The target was a GLUG domain-containing protein from Desulfamplus magnetovallimortis, and the sequence used may be one domain of it.

Target sequence: MAGYFGNATVDNCYTTGNISVSLTNSNSSSVGGFIADNNGTANIINSYSRVNVTYGGTTLGTKIGSFFGSNDGNTTSNCYATGNITWTGGGDLDYVGGFVGRSLKGFSNCYTTGDVAGKQAGRVGGFVGEMAGGTITNGYWNSDASQTIDGTPRDAAGKKGVGTGTDNTTSLTNAQMAGSSGSANALVDTLNTNKGDSNPTWYSLGAGFRCK

Starting binder, a 72-residue minibinder: GPIILPITYTNLEDETATYRFSGEFVDENDDSRSVSRDVEIPPGESASVRFVVDKSDFSAPVRSVSPQVTRV

Co-folded model of the target and the binder:
């Protein structure tokens, strides 16, 4: 997977593995499984991250997600993340999302399935920590995944897709996310309906796409 | 003083691979500096890389530090 995304389209790329970072400075940080700080002009499509992210330390204002840490890039569509976010302590002002920590741009036709954990309730969401700009269209997160705030899990009624900002996301259960085409509220069906005719087909095993 | 960015990465693939550990440092004037190091990691093993950047290398305070690990 390339670490630099200029004016090209990023298509059919993926990341796997575990990343762990610990910062003891007061500076801000961005941590993402696909791209830590997406601020280029490339469109990112048909791509995924299966990276688990562990973050801790004393840095203020870190942005953490399994796909992006921070996003102020161009378009992102038809992407997914499955990594879990583990918080080992520290940082009062961190934003945590299963897909993206903090975003100034929208997403379309994306999902995330992993657990999330952070310190402050208003900064943790199943999909995004802070949605500071843009709109989420056909964005999904896993209602069966845990959302843990300062060591205490949210109950089912307390789970949310967006920590701070407008929440246009939809939660789906494990069964709906894994369900075969035609089953009730199957994620695969809405993803295929909204992916665009020239983009690859989604499959119900959650496998998604692979970077060629 | 120095700005320190420690990154640990575990290769969960089933083969030895080379990973580019990198850090991007952006100051309040939007000037950036990037550092990187390539590390070969056998399957199931971890590597740690520690980047150190001097604050005097920037014309304004650093506002953002972003670690990244990519397979090369």
């Amino acid at each position: 997977m390339a670490g630099y995304f200029g004016n090209a389209t990023v298509d059919n790329c993926y990341t796997t593995g575990n990343i762990s970072v610990s910062l003891t400075n007061s500076n801000s940080s961005s941590v993402g499984g696909f791209i830590a700080d997406n601020n280029g002009t490339a469109n990112i499509i048909n791509s995924y991250s299966r990276v688990n992210v562990t973050y801790g330390g004393t840095t203020l204002g870190t942005k953490i997600g399994s796909f992006f840490g921070s996003n102020d890039g161009n378009t992102t569509s038809n992407c997914y993340a499955t990594g879990n976010i583990t918080w080992t302590g520290g940082g009062d002002l961190d934003y945590v999302g299963g897909f993206v920590g903090r975003s100034l741009k929208g997403f379309s036709n994306c999902y995330t399935t992993g657990d999330v954990a952070g310190k402050q309730a208003g900064r943790v969401g199943g999909f995004v920590g802070e949605m500071a700009g843009g709109t989420i269209t056909n964005g999904y997160w896993n209602s069966d995944a845990s959302q843990t705030i300062d060591g205490t899990p949210r109950d089912a009624a307390g789970k949310k897709g967006v920590g701070t900002g407008t929440d246009n996301t939809t939660s789906l259960t494990n069964a709906q996310m894994a369900g075969s085409s035609g089953s009730a509220n199957a994620l695969v069906d809405t993803l295929n309906t909204n992916k665009g005719d020239s983009n690859p087909t989604w499959y119900s095993l959650g496998a998604g796409f692979r970077c060629k | 003083g120095p700005i320190i960015l420690p990154i640990t990465y575990t290769n969960l693939e089933d083969e030895t691979a080379t990973y580019r550990f990198s850090g991007e440092f952006v100051d309040e004037n939007d000037d950036s500096r990037s550092v990187s190091r390539d590390v070969e990691i056998p399957p199931g093993e971890s590597a740690s890389v520690r980047f150190v950047v001097d604050k005097s290398d920037f014309s304004a305070p650093v506002r953002s530090v972003s670690p990244q690990v990519t397979r090369v």

Every structure and every outcome given here was computed, and none has been tested at the bench.

The first round combined three mutations in the binder, I4Y/L12S/V62K. With I4Y/L12S/V62K in place, the binder was predicted to underperform the template, here the starting design. I4 lay in the first strand, while L12 and V62 lay in loops. Neither the template nor the variant settled into a pose that could be trusted, so no contact could be compared at any of the three positions. The mutations exchanged an aliphatic residue for an aromatic one, another for a small polar one, and a third for a positively charged one, but the models did not show which of these mattered. The starting design remained the template.

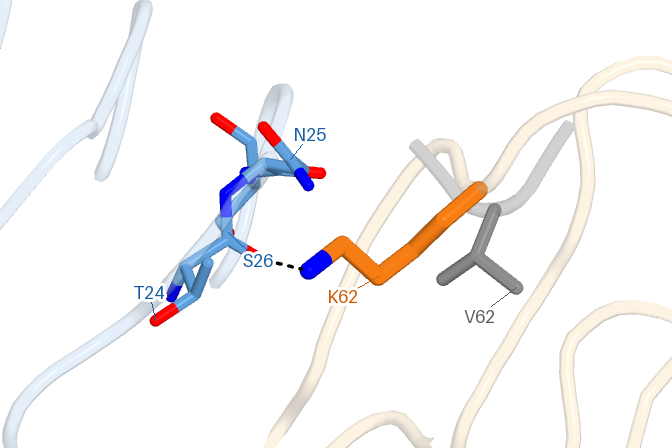
Close-up of V62K, with the old binder laid onto the new pose (old side chain gray, new one orange, target residues T24, N25 and S26 blue). These views use one predicted model apiece and draw its polar contacts as dashes; the discussion ignores those that don't recur across predictions.

The second round made one mutation, S66I, in the binder's fifth strand. The predicted outcome of S66I was a large stabilization of the complex with the target. The template had offered no reliable pose, so what S66 did before is unknown. With isoleucine there, a confident interface appeared, and I66 lay against D37 of the target. A plausible reason is that isoleucine offers far more nonpolar surface than serine, though a contact with a charged residue such as D37 is only part of an explanation. The design carrying S66I became the template.

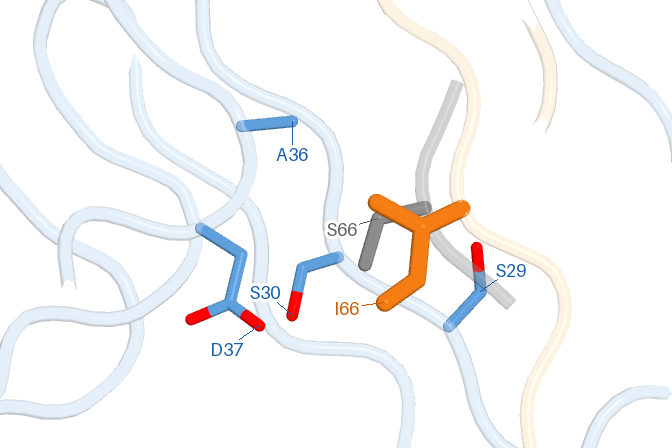
Close-up of S66I with target residues S29, S30, A36 and D37.

The third round changed another serine of the fifth strand, two positions earlier, through S64V. For S64V, predicted binding deteriorated sharply versus the template. S64 had made only a marginal contact with S28 of the target. With valine in its place the confident pose was gone, leaving no new contact to examine. Valine cannot form side-chain hydrogen bonds as serine can, which may suit a neighbor like S28 poorly, but so slight a contact does not account for so large a loss. S64 was kept, and the template did not change.

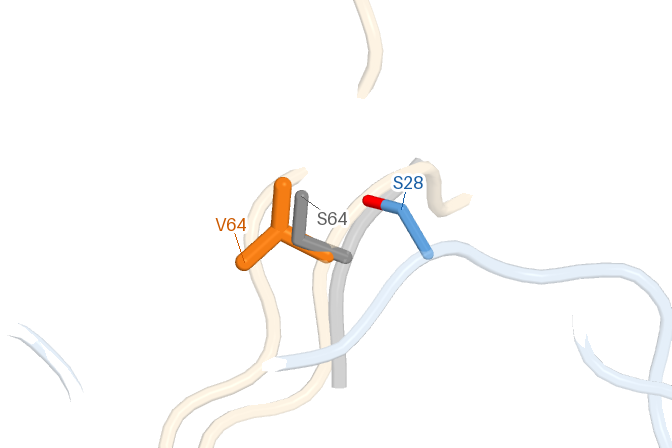
Close-up of S64V, with the variant laid onto the earlier design's pose and target residue S28 drawn.

The fourth round combined I4N/P6Q in the first strand with F25Y in the second. The effect of I4N/P6Q/F25Y on binding, judged against the template, was a predicted improvement. I4 had only grazed L23 of the target, and P6 had rested on S22. In the variant, N4 paired backbone to backbone with T24, and Q6 did the same with S22. Proline has no backbone N–H to give, so its removal probably helped the strand pair with the target. Position 25 had no steady contact with the target before or after. Elsewhere, the backbone of P2 hydrogen-bonded to N25, and the side chain of K55 both hydrogen-bonded to the backbone of N25 and lay against that residue. The three mutations were not separated, so the gain belongs to the set. All three were carried forward in the new template.

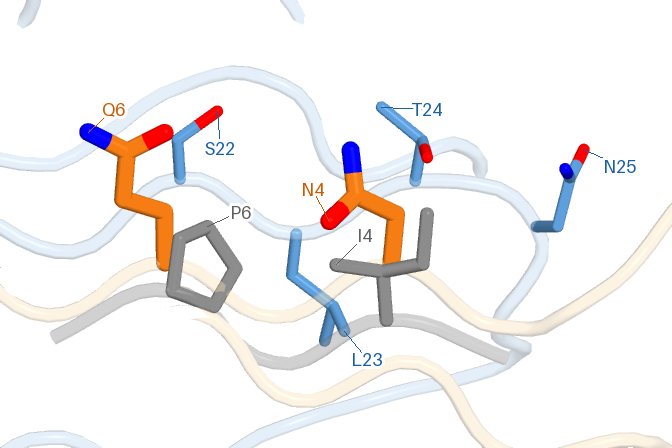
Close-up of P6Q and I4N with target residues S22, L23, T24 and N25.

The fifth round tested N4I/P67Q/T70D, the first in strand one and the others in strand five. With N4I/P67Q/T70D applied, binding to the target was presumably much reduced. The contacts alone would not have suggested this. I4 kept the backbone pairing with T24. Q67 still touched V21 and V31, as P67 had, and added a backbone pairing with S30, while V65 gained one with S30 as well. T70 had brushed A2 of the target, whereas D70 hydrogen-bonded to the backbone of G3 and lay against it. One possible cost was the placing of a polar glutamine against two valines, but the three mutations came together and the cause stayed open. The template was retained.

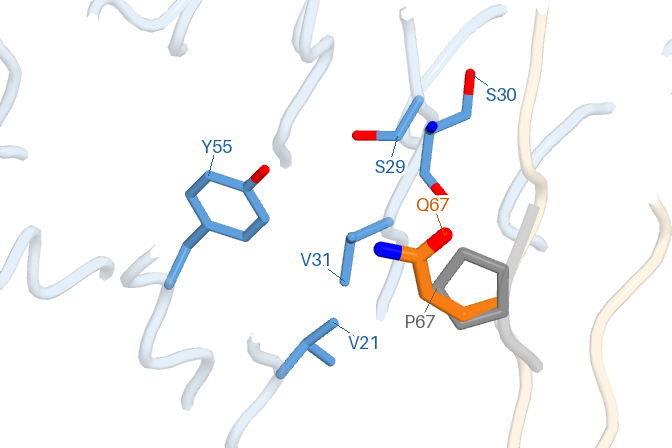
Close-up of P67Q with target residues V21, S29, S30, V31 and Y55.

The sixth round made the single mutation V65W in the fifth strand. With V65W in place, the binder was predicted to fall far short of the template. V65 had lain against L23 of the target, paired backbone to backbone with S28, and sent a further backbone hydrogen bond to S29. W65 kept every one of these contacts, so the list does not explain the loss. Tryptophan is much larger than valine, and its bulk may have been hard to accommodate there. V65 stayed in the template.

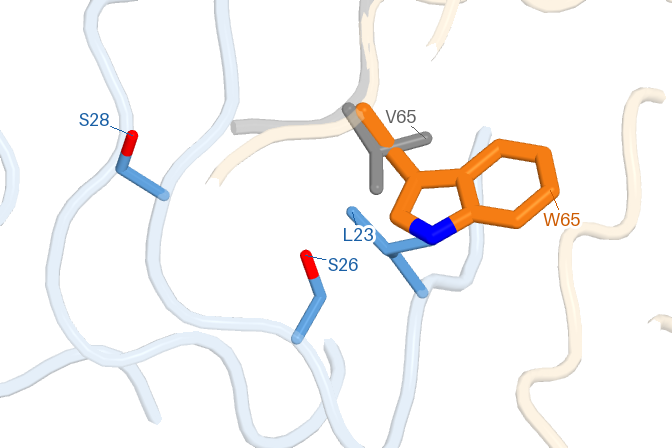
Close-up of V65W with target residues L23, S26 and S28.

The seventh round returned to position 67 with P67N alone. The predicted outcome of P67N was a strong destabilization of the complex with the target. P67 had rested on V21 and V31. N67 kept V21 but lost V31, and its side chain gained hydrogen bonds to S29 and to the backbone of S30. In the loop near the start of the binder, E13 also lost its hydrogen bond to T16 and its packing there. The new polar contacts evidently did not compensate in the prediction, perhaps because a polar side chain suits the valines less well than proline does. The template kept P67.

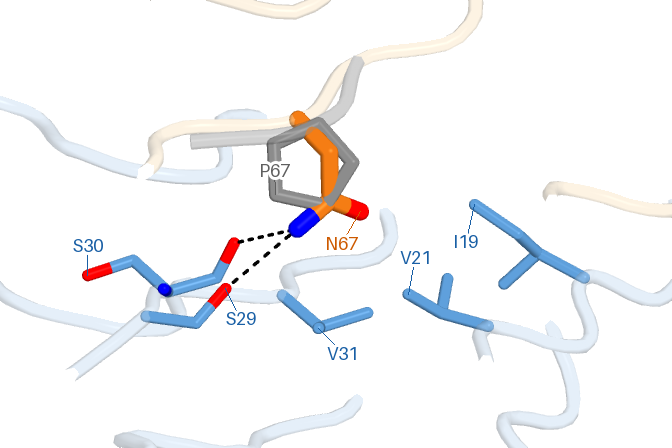
Close-up of P67N with target residues I19, V21, S29, S30 and V31.

The eighth round joined I3F/I7V in the first strand with Q68L in the fifth. For I3F/I7V/Q68L, predicted binding was far weaker than the template's. I3 had made light contact with L23, T24, N25 and S26, I7 had lain against I19, and the side chain of Q68 had hydrogen-bonded to the backbone of A36. No reliable pose remained after the change. Leucine cannot make the hydrogen bond that Q68 made, which may have contributed, but the mutations to I3 and I7 could have done as much. None was adopted.

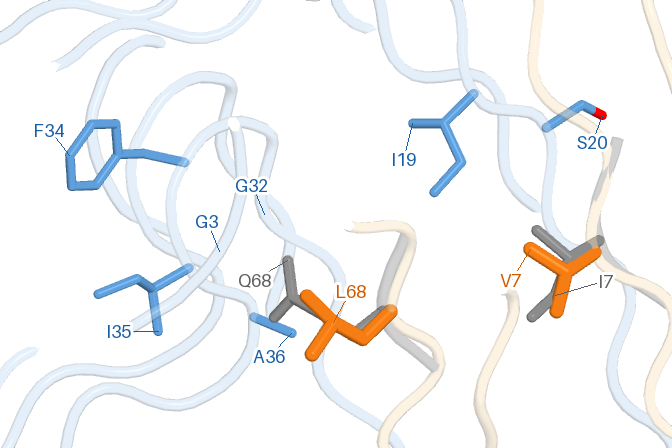
Close-up of Q68L and I7V, with the variant laid onto the earlier design's pose and target residues G3, I19, S20, G32, F34, I35 and A36 drawn.

The ninth round combined N4S in the first strand with R63D/R71Y in the fifth. The effect of N4S/R63D/R71Y on binding, judged against the template, was a predicted reduction. S4 kept the backbone pairing with T24. D63 kept the backbone pairing of R63 with S28 and added another backbone hydrogen bond to the same residue. R71 had only skimmed A2 of the target, and Y71 had no steady contact. Two positive charges were lost and one negative charge gained, a possible factor, yet the contacts themselves do not account for the result. The template stood.

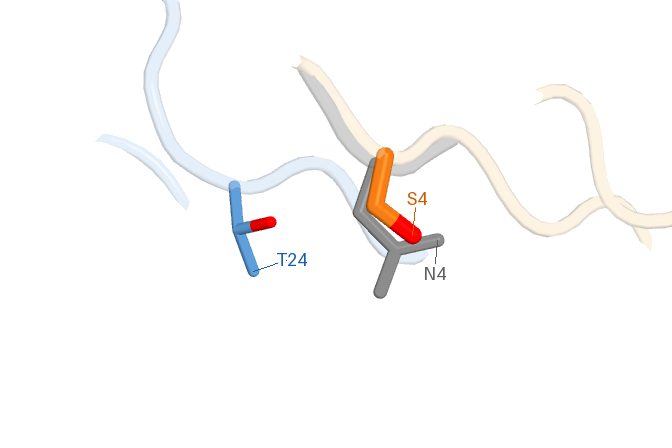
Close-up of N4S with target residue T24.

The tenth round tested Q6D in strand one, L12Y in the following loop and Q68E in strand five. With Q6D/L12Y/Q68E applied, binding to the target was presumably much reduced. D6 retained the backbone pairing with S22. Y12 still lay against G17 and added N18, through both packing and a hydrogen bond. E68 kept the hydrogen bond to the backbone of A36 and also lay against that residue. The only listed loss was the packing of E13 on T16. Two new negative charges, one of them beside the stretch of target that holds D37, may have been unfavorable, but this remains a guess about a combined change. The template was unaltered.

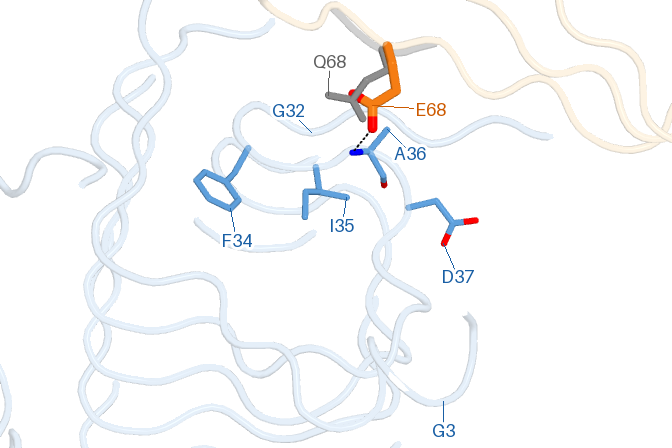
Close-up of Q68E with target residues G3, G32, F34, I35, A36 and D37.

The eleventh round made I3H alone, near the start of the first strand. With I3H in place, the binder was predicted to underperform the template. I3 had made light contacts with L23, T24, N25 and S26. H3 exchanged these for a hydrogen bond to N27, while K55 lost both its hydrogen bond to the backbone of N25 and its packing there. One new polar contact probably did not repay the loss of the isoleucine's nonpolar surface and the contacts of K55. I3 was kept.

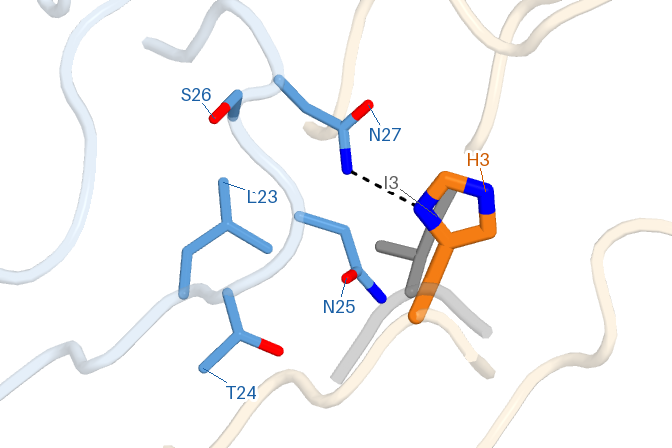
Close-up of I3H with target residues L23, T24, N25, S26 and N27.

The twelfth round combined N4L/Q6N in the first strand with V65I in the fifth. The predicted outcome of N4L/Q6N/V65I was a strong destabilization of the complex with the target. L4 and N6 preserved the backbone pairings with T24 and S22. I65 kept all the contacts of V65 and reached S26 too. The losses lay elsewhere: E13 no longer packed on T16, and K55 gave up its hydrogen bond and packing at N25. Those lost contacts may be part of the reason, though no single mutation can be held responsible. The template was not replaced.

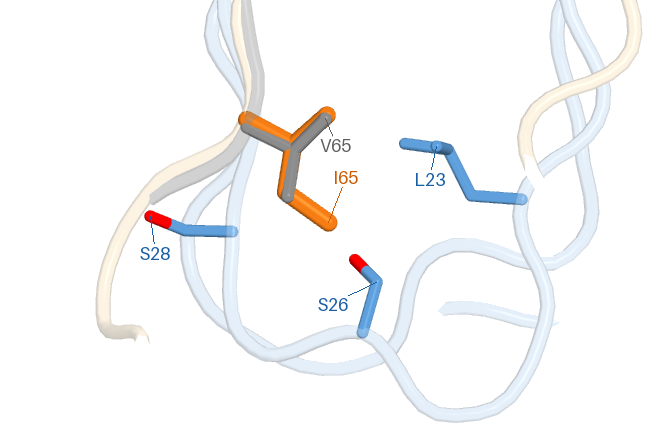
Close-up of V65I with target residues L23, S26 and S28.

The thirteenth round made V65N alone. For V65N, predicted binding deteriorated versus the template. N65 held the same contacts as V65: packing on L23, the backbone pairing with S28 and the backbone hydrogen bond to S29. The contact list is therefore silent on the cause, but a polar asparagine is likely a poorer partner for the nonpolar L23 than valine. V65 remained.

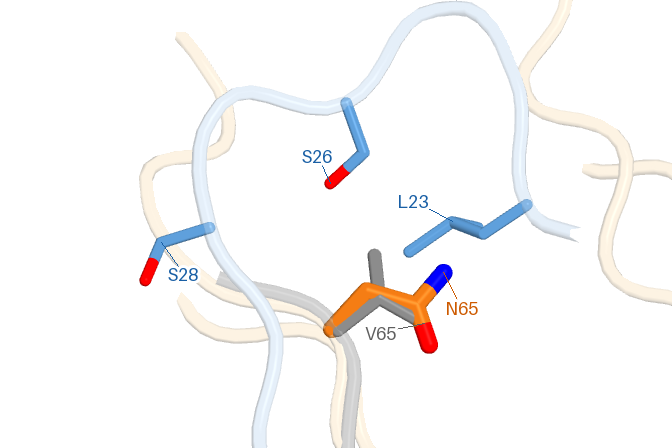
Close-up of V65N with target residues L23, S26 and S28.

The fourteenth round combined N4S/Q6H in the first strand with R63H in the fifth. The effect of N4S/Q6H/R63H on binding, judged against the template, was a large predicted reduction. All three residues had paired backbone to backbone with the target, N4 with T24, Q6 with S22 and R63 with S28. The variant gave no trustworthy pose, so the fate of those pairings is unknown, and the models do not show which mutation was to blame. The template went on unchanged.

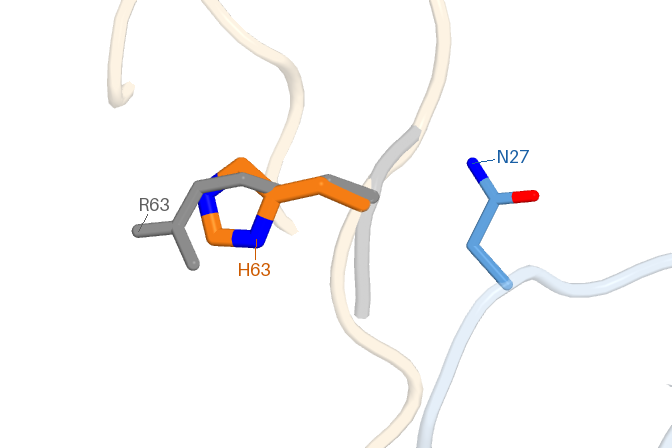
Close-up of R63H, with the variant laid onto the earlier design's pose and target residue N27 drawn.

The fifteenth round tested L5F in the first strand with L12F/E13Q in the loop after it. With L5F/L12F/E13Q applied, binding to the target was presumably much reduced. L5 had lain against L23, L12 against G17, and E13 had both hydrogen-bonded to T16 and packed on it. The confident pose disappeared. Phenylalanine is bulkier than leucine and may have fitted poorly at either position, while E13Q also removed a negative charge. The effects cannot be divided. The template was kept.

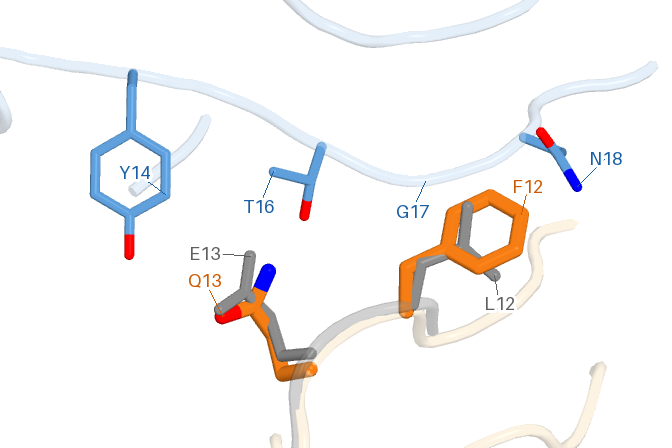
Close-up of L12F and E13Q, with the variant laid onto the earlier design's pose and target residues Y14, T16, G17 and N18 drawn.

The sixteenth round changed three residues of the fifth strand, R63N/V65E/Q68K. With R63N/V65E/Q68K in place, the binder was predicted to fall far below the template. R63 had paired with S28 through its backbone, V65 had packed on L23 and bonded to S28 and S29 through its backbone, and the side chain of Q68 had hydrogen-bonded to the backbone of A36. No dependable pose survived. A charged glutamate facing L23 is a likely liability, but the other two mutations may have contributed. The template was again retained.

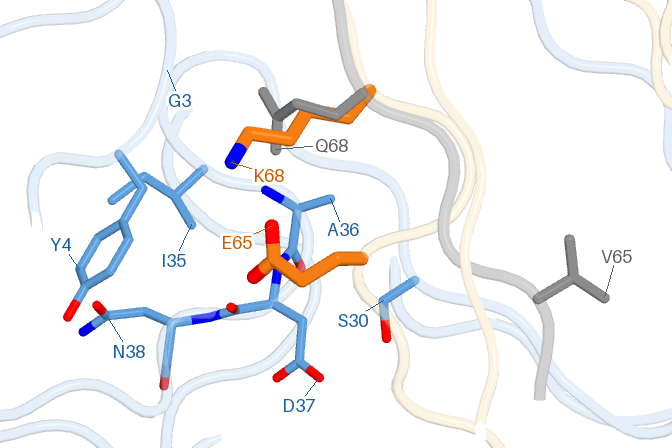
Close-up of V65E and Q68K, with the variant laid onto the earlier design's pose and target residues G3, Y4, S30, I35, A36, D37 and N38 drawn.

The best design overall was therefore the one from the fourth round, which carried I4N/P6Q/F25Y together with S66I. It was predicted to bind far better than the starting design.

Final binder: GPINLQITYTNLEDETATYRFSGEYVDENDDSRSVSRDVEIPPGESASVRFVVDKSDFSAPVRSVIPQVTRV

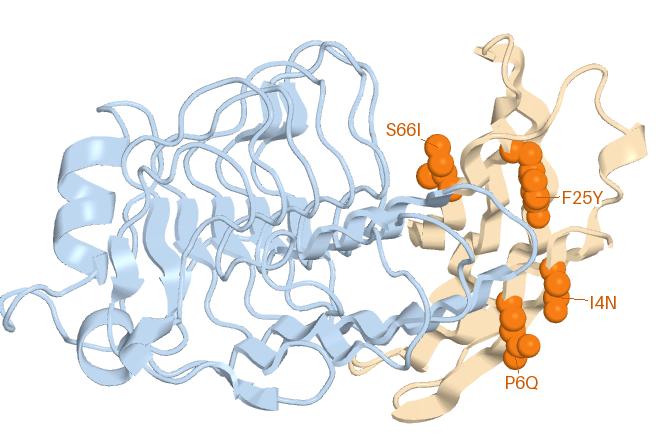
The whole final complex, with the target pale blue, the binder pale orange and the side chains that differ from the start shown as orange spheres.

Taken together, the predictions favor a binder that lays two strands along the target. The first strand pairs through its backbone with N18, S20, S22 and T24, using T10, T8, Q6 and N4. Residues able to pair in this way are needed there, and proline at position 6 is best avoided. Asparagine at 4 and glutamine at 6 belonged to the best design, but their side chains were never tested alone, and several replacements kept the pairing in variants that ranked lower. Between them, L5 and I7 supply nonpolar contacts to L23 and I19. I3 is better left aliphatic than made histidine.

The fifth strand gave the clearest lessons. Position 66 favors isoleucine over serine, and position 64 favors serine over valine. Position 65 wants a modest aliphatic side chain against L23: tryptophan and asparagine each ranked lower alone, and isoleucine and glutamate did so in company. Position 67 favors proline against V21 and V31, since asparagine lost ground alone and glutamine did so within a set. Glutamine at 68, with its hydrogen bond to the backbone of A36, looks worth keeping, though its replacements were only tried alongside other changes.

In the loops, L12, E13 and K55 contact G17, T16 and N25, and the contacts of E13 and K55 were missing from several weaker variants. Keeping them is a sensible default rather than a proven need. The broader caution is that added hydrogen bonds or a preserved contact list did not ensure a better prediction, so size and polarity at each position deserve as much attention as the number of contacts.